We begin with an 85-residue minibinder that lays its first helix across helices and strands of its target, tRNA 2-thiouridine synthesizing protein C from Marinimicrobium. Nothing here is measured in a lab: the structures are predictions, and each effect is judged from the computed interface.

Here is the target: MSCRLLFVMRHAPYGSSTAREALDALLATAVFGQDVGVLFMNDGVFQLVRDQSPDTLPQKNLASSLQALPIYDVERLYVHTPSLTERGLVMSDLVMDNLIELDNRAVGRLFSEQDQLLSF

And here is the starting binder: LDFEEEFPPSSANAIARVLAIIVFLKEKNLDKNFRAELVDLIISPDGKERIYTYKAFNKKGEELATVTLIMREKNGKIYFRPKEN

Predicted starting complex, target first:
Amino acid sequence: MSCRLLFVMRHAPYGSSTAREALDALLATAVFGQDVGVLFMNDGVFQLVRDQSPDTLPQKNLASSLQALPIYDVERLYVHTPSLTERGLVMSDLVMDNLIELDNRAVGRLFSEQDQLLSF
Amino acid sequence: LDFEEEFPPSSANAIARVLAIIVFLKEKNLDKNFRAELVDLIISPDGKERIYTYKAFNKKGEELATVTLIMREKNGKIYFRPKEN
Repeated sequence: MSCRLLFVMRHAPYGSSTAREALDALLATAVFGQDVGVLFMNDGVFQLVRDQSPDTLPQKNLASSLQALPIYDVERLYVHTPSLTERGLVMSDLVMDNLIELDNRAVGRLFSEQDQLLSF
Repeated sequence: LDFEEEFPPSSANAIARVLAIIVFLKEKNLDKNFRAELVDLIISPDGKERIYTYKAFNKKGEELATVTLIMREKNGKIYFRPKEN
């Protein structure tokens, strides 16, 4: 019996270990065969931003780990497009091309479909 | 529910949170409308064992269930299991 869990990534990859901790928790959840989805919104969209000559290894490792999510059967991947627009970003700025774009209403529907929401 | 992966200790709290939620949903058969809250954490002197106690509450704040998870660290790996009885 699997649970529908949605990880909501709200924080940038810099300034704290929150993004890495959330990634580790979502991978642990996927290893137990749960139905895991990931939504990037707010400053969390910066986790997806294409490499800009990184000076730090942690940022590079996070982006690479995110691109590997389908290998762990984590395939429900979403991005909140108003969060991108508010930050001057477009889809071509992102390292992933398998994201489902959601507006505010679609995010609301997505939230109602989950057994639990885990905001980070 | 046993968990064996190499994660840093800084991620243990986040992992414990999601494991507790999974136990509440699957082993305690709670409806999805609950809030899980860490109510106690005991860390051994060497830091290699941690005991997490989570409680689930409904929207009215009533306690629905309790889960205790034991974390052990060995050889750079962390292990979680529910406390039995």

Along the binder's helix, Ser11 hydrogen-bonds to target Asp24, while Ile15, Val18, Ile22 and Leu25 present a hydrophobic face. On one side, binder Leu1 and Phe3 cover target Phe32. On the other, binder Lys32 and Phe34 form backbone hydrogen bonds with target Gln116. We compare each mutant with the best design so far, which we call the reference.

It is through L1Q+F3L+F34Y that we first modify the binder, and its predicted affinity holds steady. Binder Gln1 still rests on target Phe32, Leu3 adds target Val31, and Tyr34 keeps the backbone bond to target Gln116. Binder Glu5 also reaches Val31, while binder Lys26 loses its hydrogen bond to the backbone of target Met1. These shifts may cancel, and we keep the starting design.

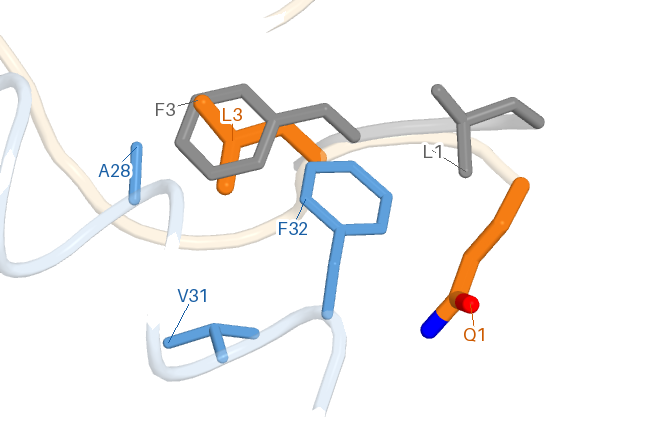
Here are F3L and L1Q beside target Ala28, Val31 and Phe32, with old side chains gray, new ones orange and target residues blue. These views use one predicted model apiece and draw its polar contacts as dashes; the description keeps to bonds found in a majority of the models.

With D2E, the modelled association seems to hold. This position in the binder's first strand only grazes target Phe32 with either acid, so the extra length probably has little to act on. The reference stays.

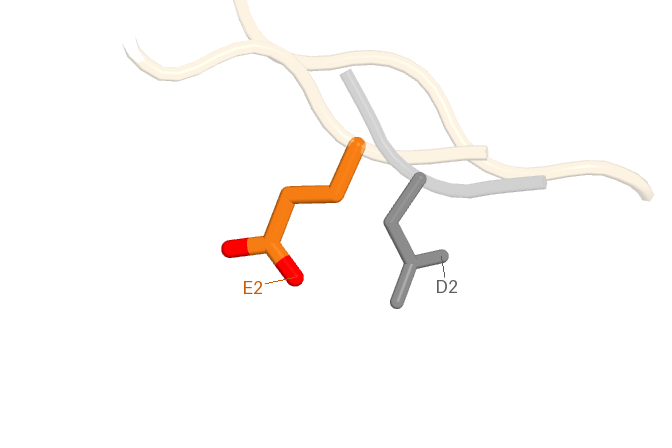
This is D2E, with no target residue near enough to draw.

The predicted outcome for F7L+V18R+I21L, against the reference, is a large loss. Beforehand, binder Phe7 lies against target Asp24, Val18 against the target's own Phe7 and Leu118, and Ile21 against target Gln116 and Leu118. The mutant cannot be placed reliably. A long, charged arginine in a hydrophobic spot is a plausible cause, though it is not tested alone.

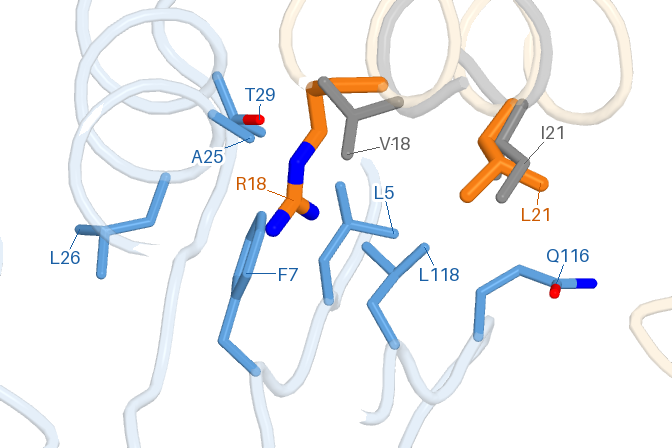
V18R and I21L are overlaid on the reference pose, near target Phe7, Ala25, Thr29, Gln116 and Leu118.

Our next mutant is F7W+I15N+V18F+F34M, and the computed verdict is strongly destabilizing for binding. No dependable pose emerges, so we reason from the old contacts. Binder Ile15 covers target Asp24, Ala25 and Ala28, and a polar asparagine may suit those alanines poorly. Phenylalanine at binder position 18 may also crowd target Phe7 and Leu118.

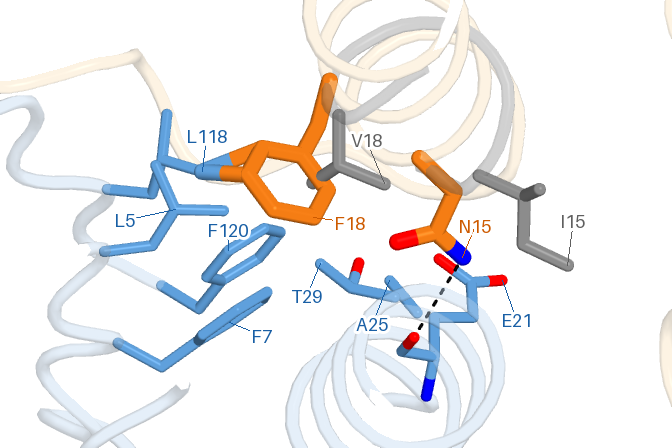
V18F and I15N appear among target Phe7, Glu21, Ala25, Thr29 and Leu118.

Consider F3I+S11Y+K32G. Relative to the reference, predicted affinity is sharply lowered, and the binder's placement becomes uncertain. Binder Ser11 offers a small hydroxyl to target Asp24, and tyrosine probably cannot fit the same space. Glycine at binder position 32 removes the side chain that lies along target Asp115 and may loosen the loop. We cannot separate these effects.

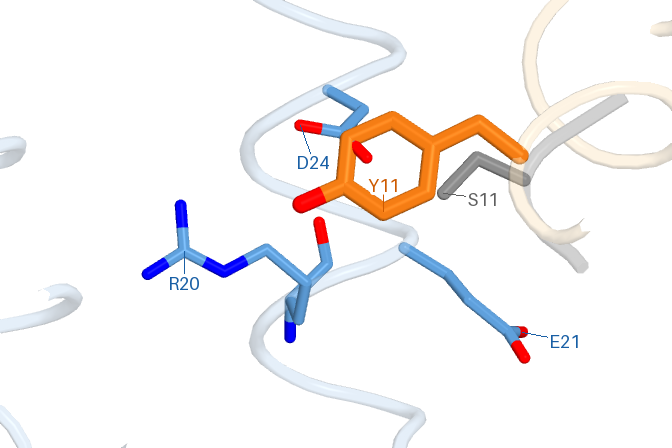
S11Y is overlaid on the reference pose, beside target Arg20, Glu21 and Asp24.

If D2N+I21V+K26V is made, binding is predicted to be better. Binder Asn2 remains marginal. In the helix, Val21 keeps target Gln116 but releases target Leu118, and Val26 keeps target Cys3 but gives up the bond to target Met1. Meanwhile binder Glu5 meets target Val31, and binder Arg17 hydrogen-bonds to the backbone of target Ser119. Perhaps the shorter side chains let the helix settle differently. All three replacements go into the new reference.

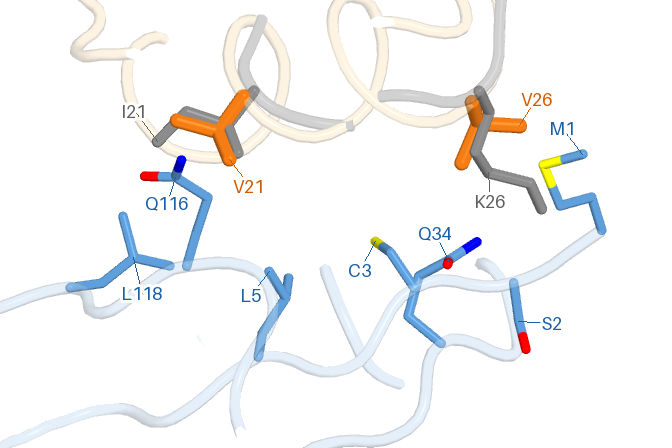
K26V and I21V are shown with target Met1, Cys3, Gln116 and Leu118.

Through F3L+P8T+I15L+L25F the binder is modified again, and its predicted affinity falls. Binder Leu15 holds target Ala25 but loses target Ala28. Binder Phe25 picks up target Ser2 and leaves target Gln116. The disturbance spreads: binder Phe7 parts from target Leu27, binder Ile22 from target Leu5, and binder Lys32 loses its backbone bond to Gln116. The helix face is still hydrophobic, which suggests that shape matters too.

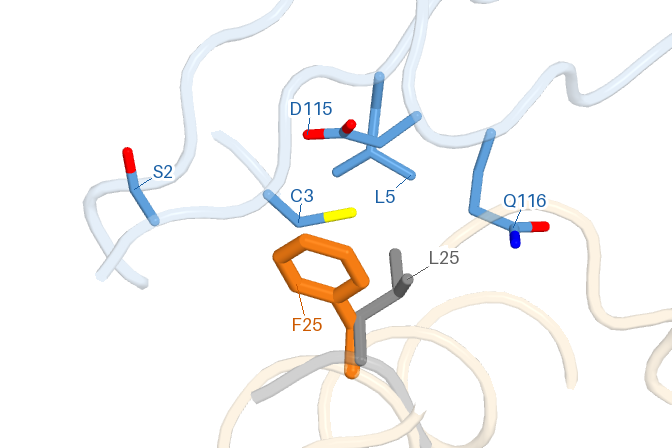
L25F is drawn with target Ser2, Cys3, Leu5, Asp115 and Gln116.

With E5Q+V18F+I22F, the modelled association seems to deteriorate badly. In the reference, binder Val18 sits against target Phe7, Thr29 and Leu118, and Ile22, a helical turn along, against target Leu5, Thr29 and Gln34. Two aromatic rings here may hold the helix off the surface, though we have no trustworthy pose to confirm it.

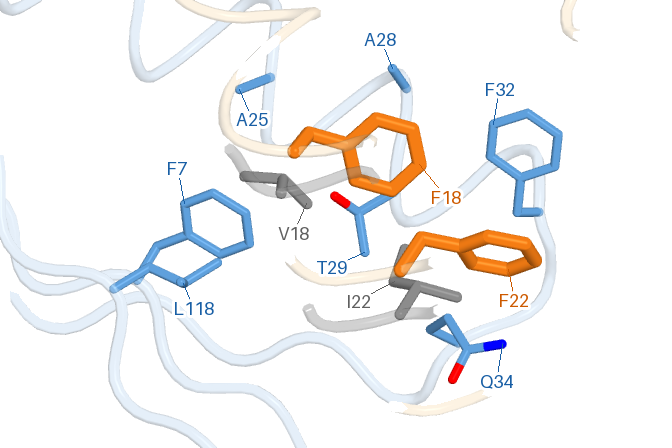
V18F and I22F appear with target Phe7, Ala25, Thr29, Phe32, Gln34 and Leu118.

For I15V+L19F+L25V, the computed outcome against the reference is a loss. Binder Val15 now only brushes target Ala25 and Ala28, and Val25 retains target Cys3 without reaching target Asp115 or Gln116. Binder Phe19 contacts target Phe32, as leucine does. Although binder Val18 gains target Ala25, Ile22 loses target Leu5. Valine is probably too short at binder positions 15 and 25.

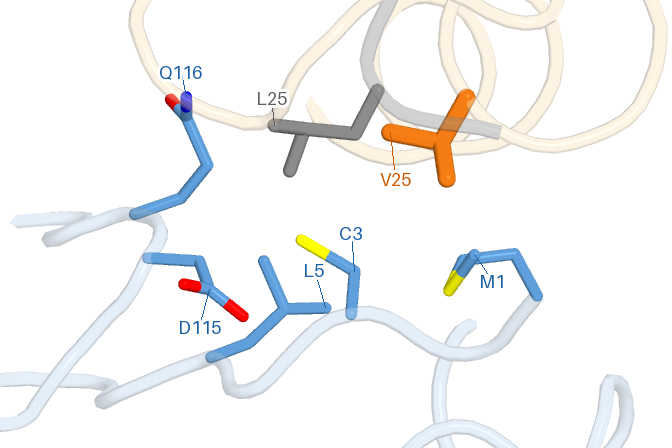
L25V is shown near target Met1, Cys3, Leu5, Asp115 and Gln116.

Now the mutant is A14G+K32R+F34V, and the predicted verdict is strongly destabilizing for binding. Glycine removes the methyl that binder Ala14 sets against target Glu21 and Phe120, and may weaken the helix. Binder Val34 keeps its backbone bond to target Gln116 but lacks the ring's packing, and binder Leu25 leaves target Asp115. Binder Arg32 gains hydrogen bonds to the backbone of target Ser112 and Gln114, yet these apparently cannot compensate.

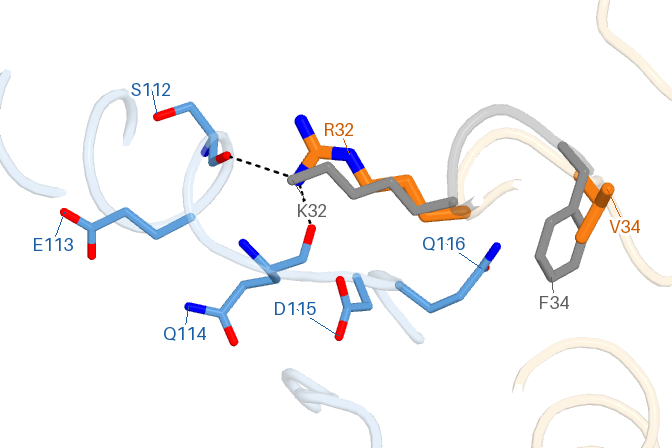
K32R and F34V lie beside the target stretch from Ser112 to Gln116.

Consider L1S+N2W+A14Y+V21Y. Predicted affinity drops far below that of the reference, and no reliable arrangement is found. Binder Ala14 fits against target Glu21 and Phe120, and Val21 against target Gln116, so tyrosines could overfill either site. Serine at binder position 1 also offers target Phe32 less hydrophobic surface than leucine does.

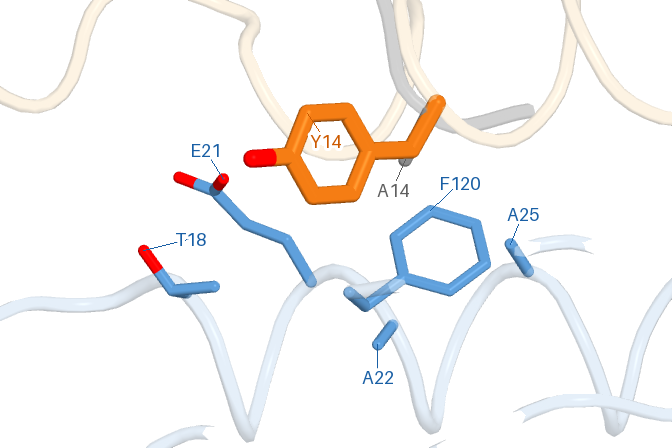
A14Y is drawn among target Thr18, Glu21, Ala22, Ala25 and Phe120.

If L1K+P8S+K32Q+F34K is made, binding is expected to be much poorer. Binder Lys1 and Lys34 find no lasting partner, and Gln32 only skims the target, so the loop's backbone bonds to target Gln116 are gone. Binder Arg17 also loses target Ser119, and Leu25 loses target Asp115. Even backbone bonds, it seems, may depend on side chains holding the loop in place.

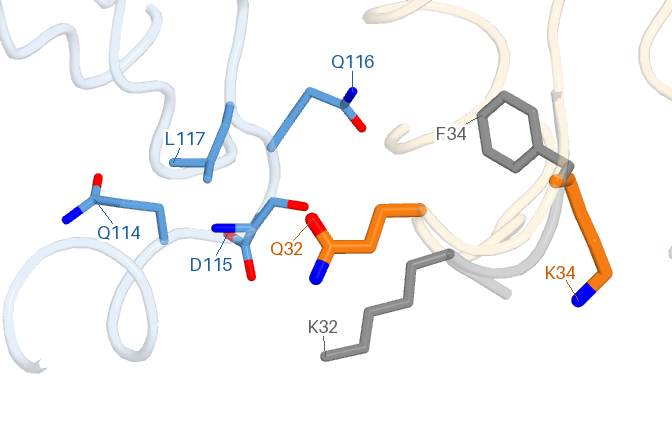
K32Q and F34K appear by target Gln114 to Leu117, with the reference overlaid on the mutant's pose.

It is through F3L alone that the binder changes next, and its predicted affinity holds steady. Binder Leu3 keeps target Ala28 while letting go of target Phe32. An aromatic ring therefore looks dispensable at this strand position, and the reference is unchanged.

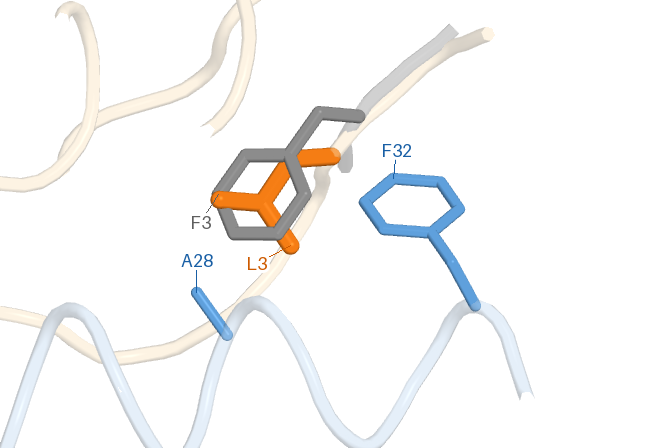
F3L is shown with target Ala28 and Phe32.

With V18A, the modelled association seems to improve. Where binder Val18 presses on target Phe7, Thr29 and Leu118, alanine touches them only lightly, and binder Arg17 now lies against Leu118. We can infer that space is tight under this part of the helix, which also fits the losses in mutants carrying arginine or phenylalanine here. Alanine's preference for helices may help as well. Ala18 joins the reference.

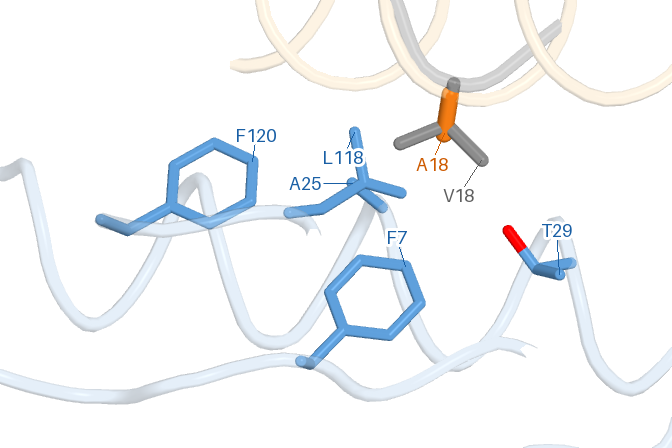
V18A is drawn with target Phe7, Ala25, Thr29, Leu118 and Phe120.

The predicted outcome for F3L+E5M+A65G+P82Q, compared with that reference, is a gain. Binder Leu3 keeps target Phe32 but drops target Ala28, Met5 takes over glutamate's contact with target Val31, and Ser11 adds target Glu21. Methionine plausibly suits a hydrophobic valine better than an acid does, and F3L alone is neutral in the earlier design. Binder Gly65 and Gln82 have no stable contact with the target, but could act indirectly. We carry all four forward.

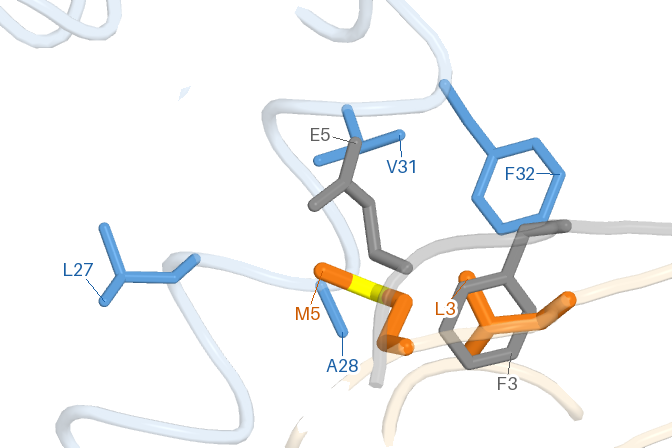
F3L and E5M appear beside target Leu27, Ala28, Val31 and Phe32.

The mutant is now T53V, and the computed verdict is neutral for binding. Neither threonine nor valine at this position in the binder's third strand engages the target consistently, which probably explains the indifference. We keep threonine.

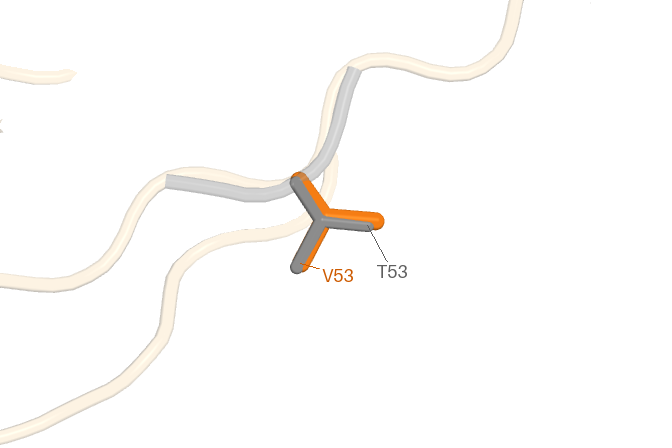
This is T53V, with no target residue close enough to show.

The best design overall carries D2N+F3L+E5M+V18A+I21V+K26V+A65G+P82Q. It is predicted to bind far better than the starting design, through a confidently modelled interface.

Here is its sequence: LNLEMEFPPSSANAIARALAVIVFLVEKNLDKNFRAELVDLIISPDGKERIYTYKAFNKKGEELGTVTLIMREKNGKIYFRQKEN

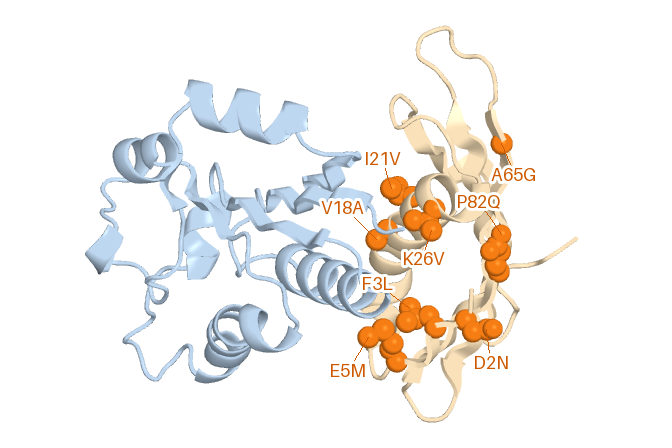
The whole final complex has the target in pale blue and the binder in pale orange, with replaced side chains as orange spheres.

So what does this target want? The predictions favor a closely fitted binder helix: Ser11 bonding to target Asp24, small alanines at 14 and 18, and Arg17 reaching target Leu118 and the backbone of target Ser119. They favor keeping binder Ile15 over target Ala25 and Ala28, Ile22 against target Leu5 and Thr29, and Leu25 spanning target Cys3 and Gln116, with compact valines at binder positions 21 and 26.

At the edges, they favor hydrophobic binder residues at 1, 3, 5 and 19 around target Val31 and Phe32, and a binder loop with Lys32 and an aromatic residue at 34 that holds its backbone against target Gln116. Only Ala18 is isolated as an improvement, and most other preferences are inferred from grouped replacements. With that caution, the predictions argue against bulk at binder positions 11, 14, 18 and 22, against shortening or reshaping 15 and 25, and against stripping the loop of its packing.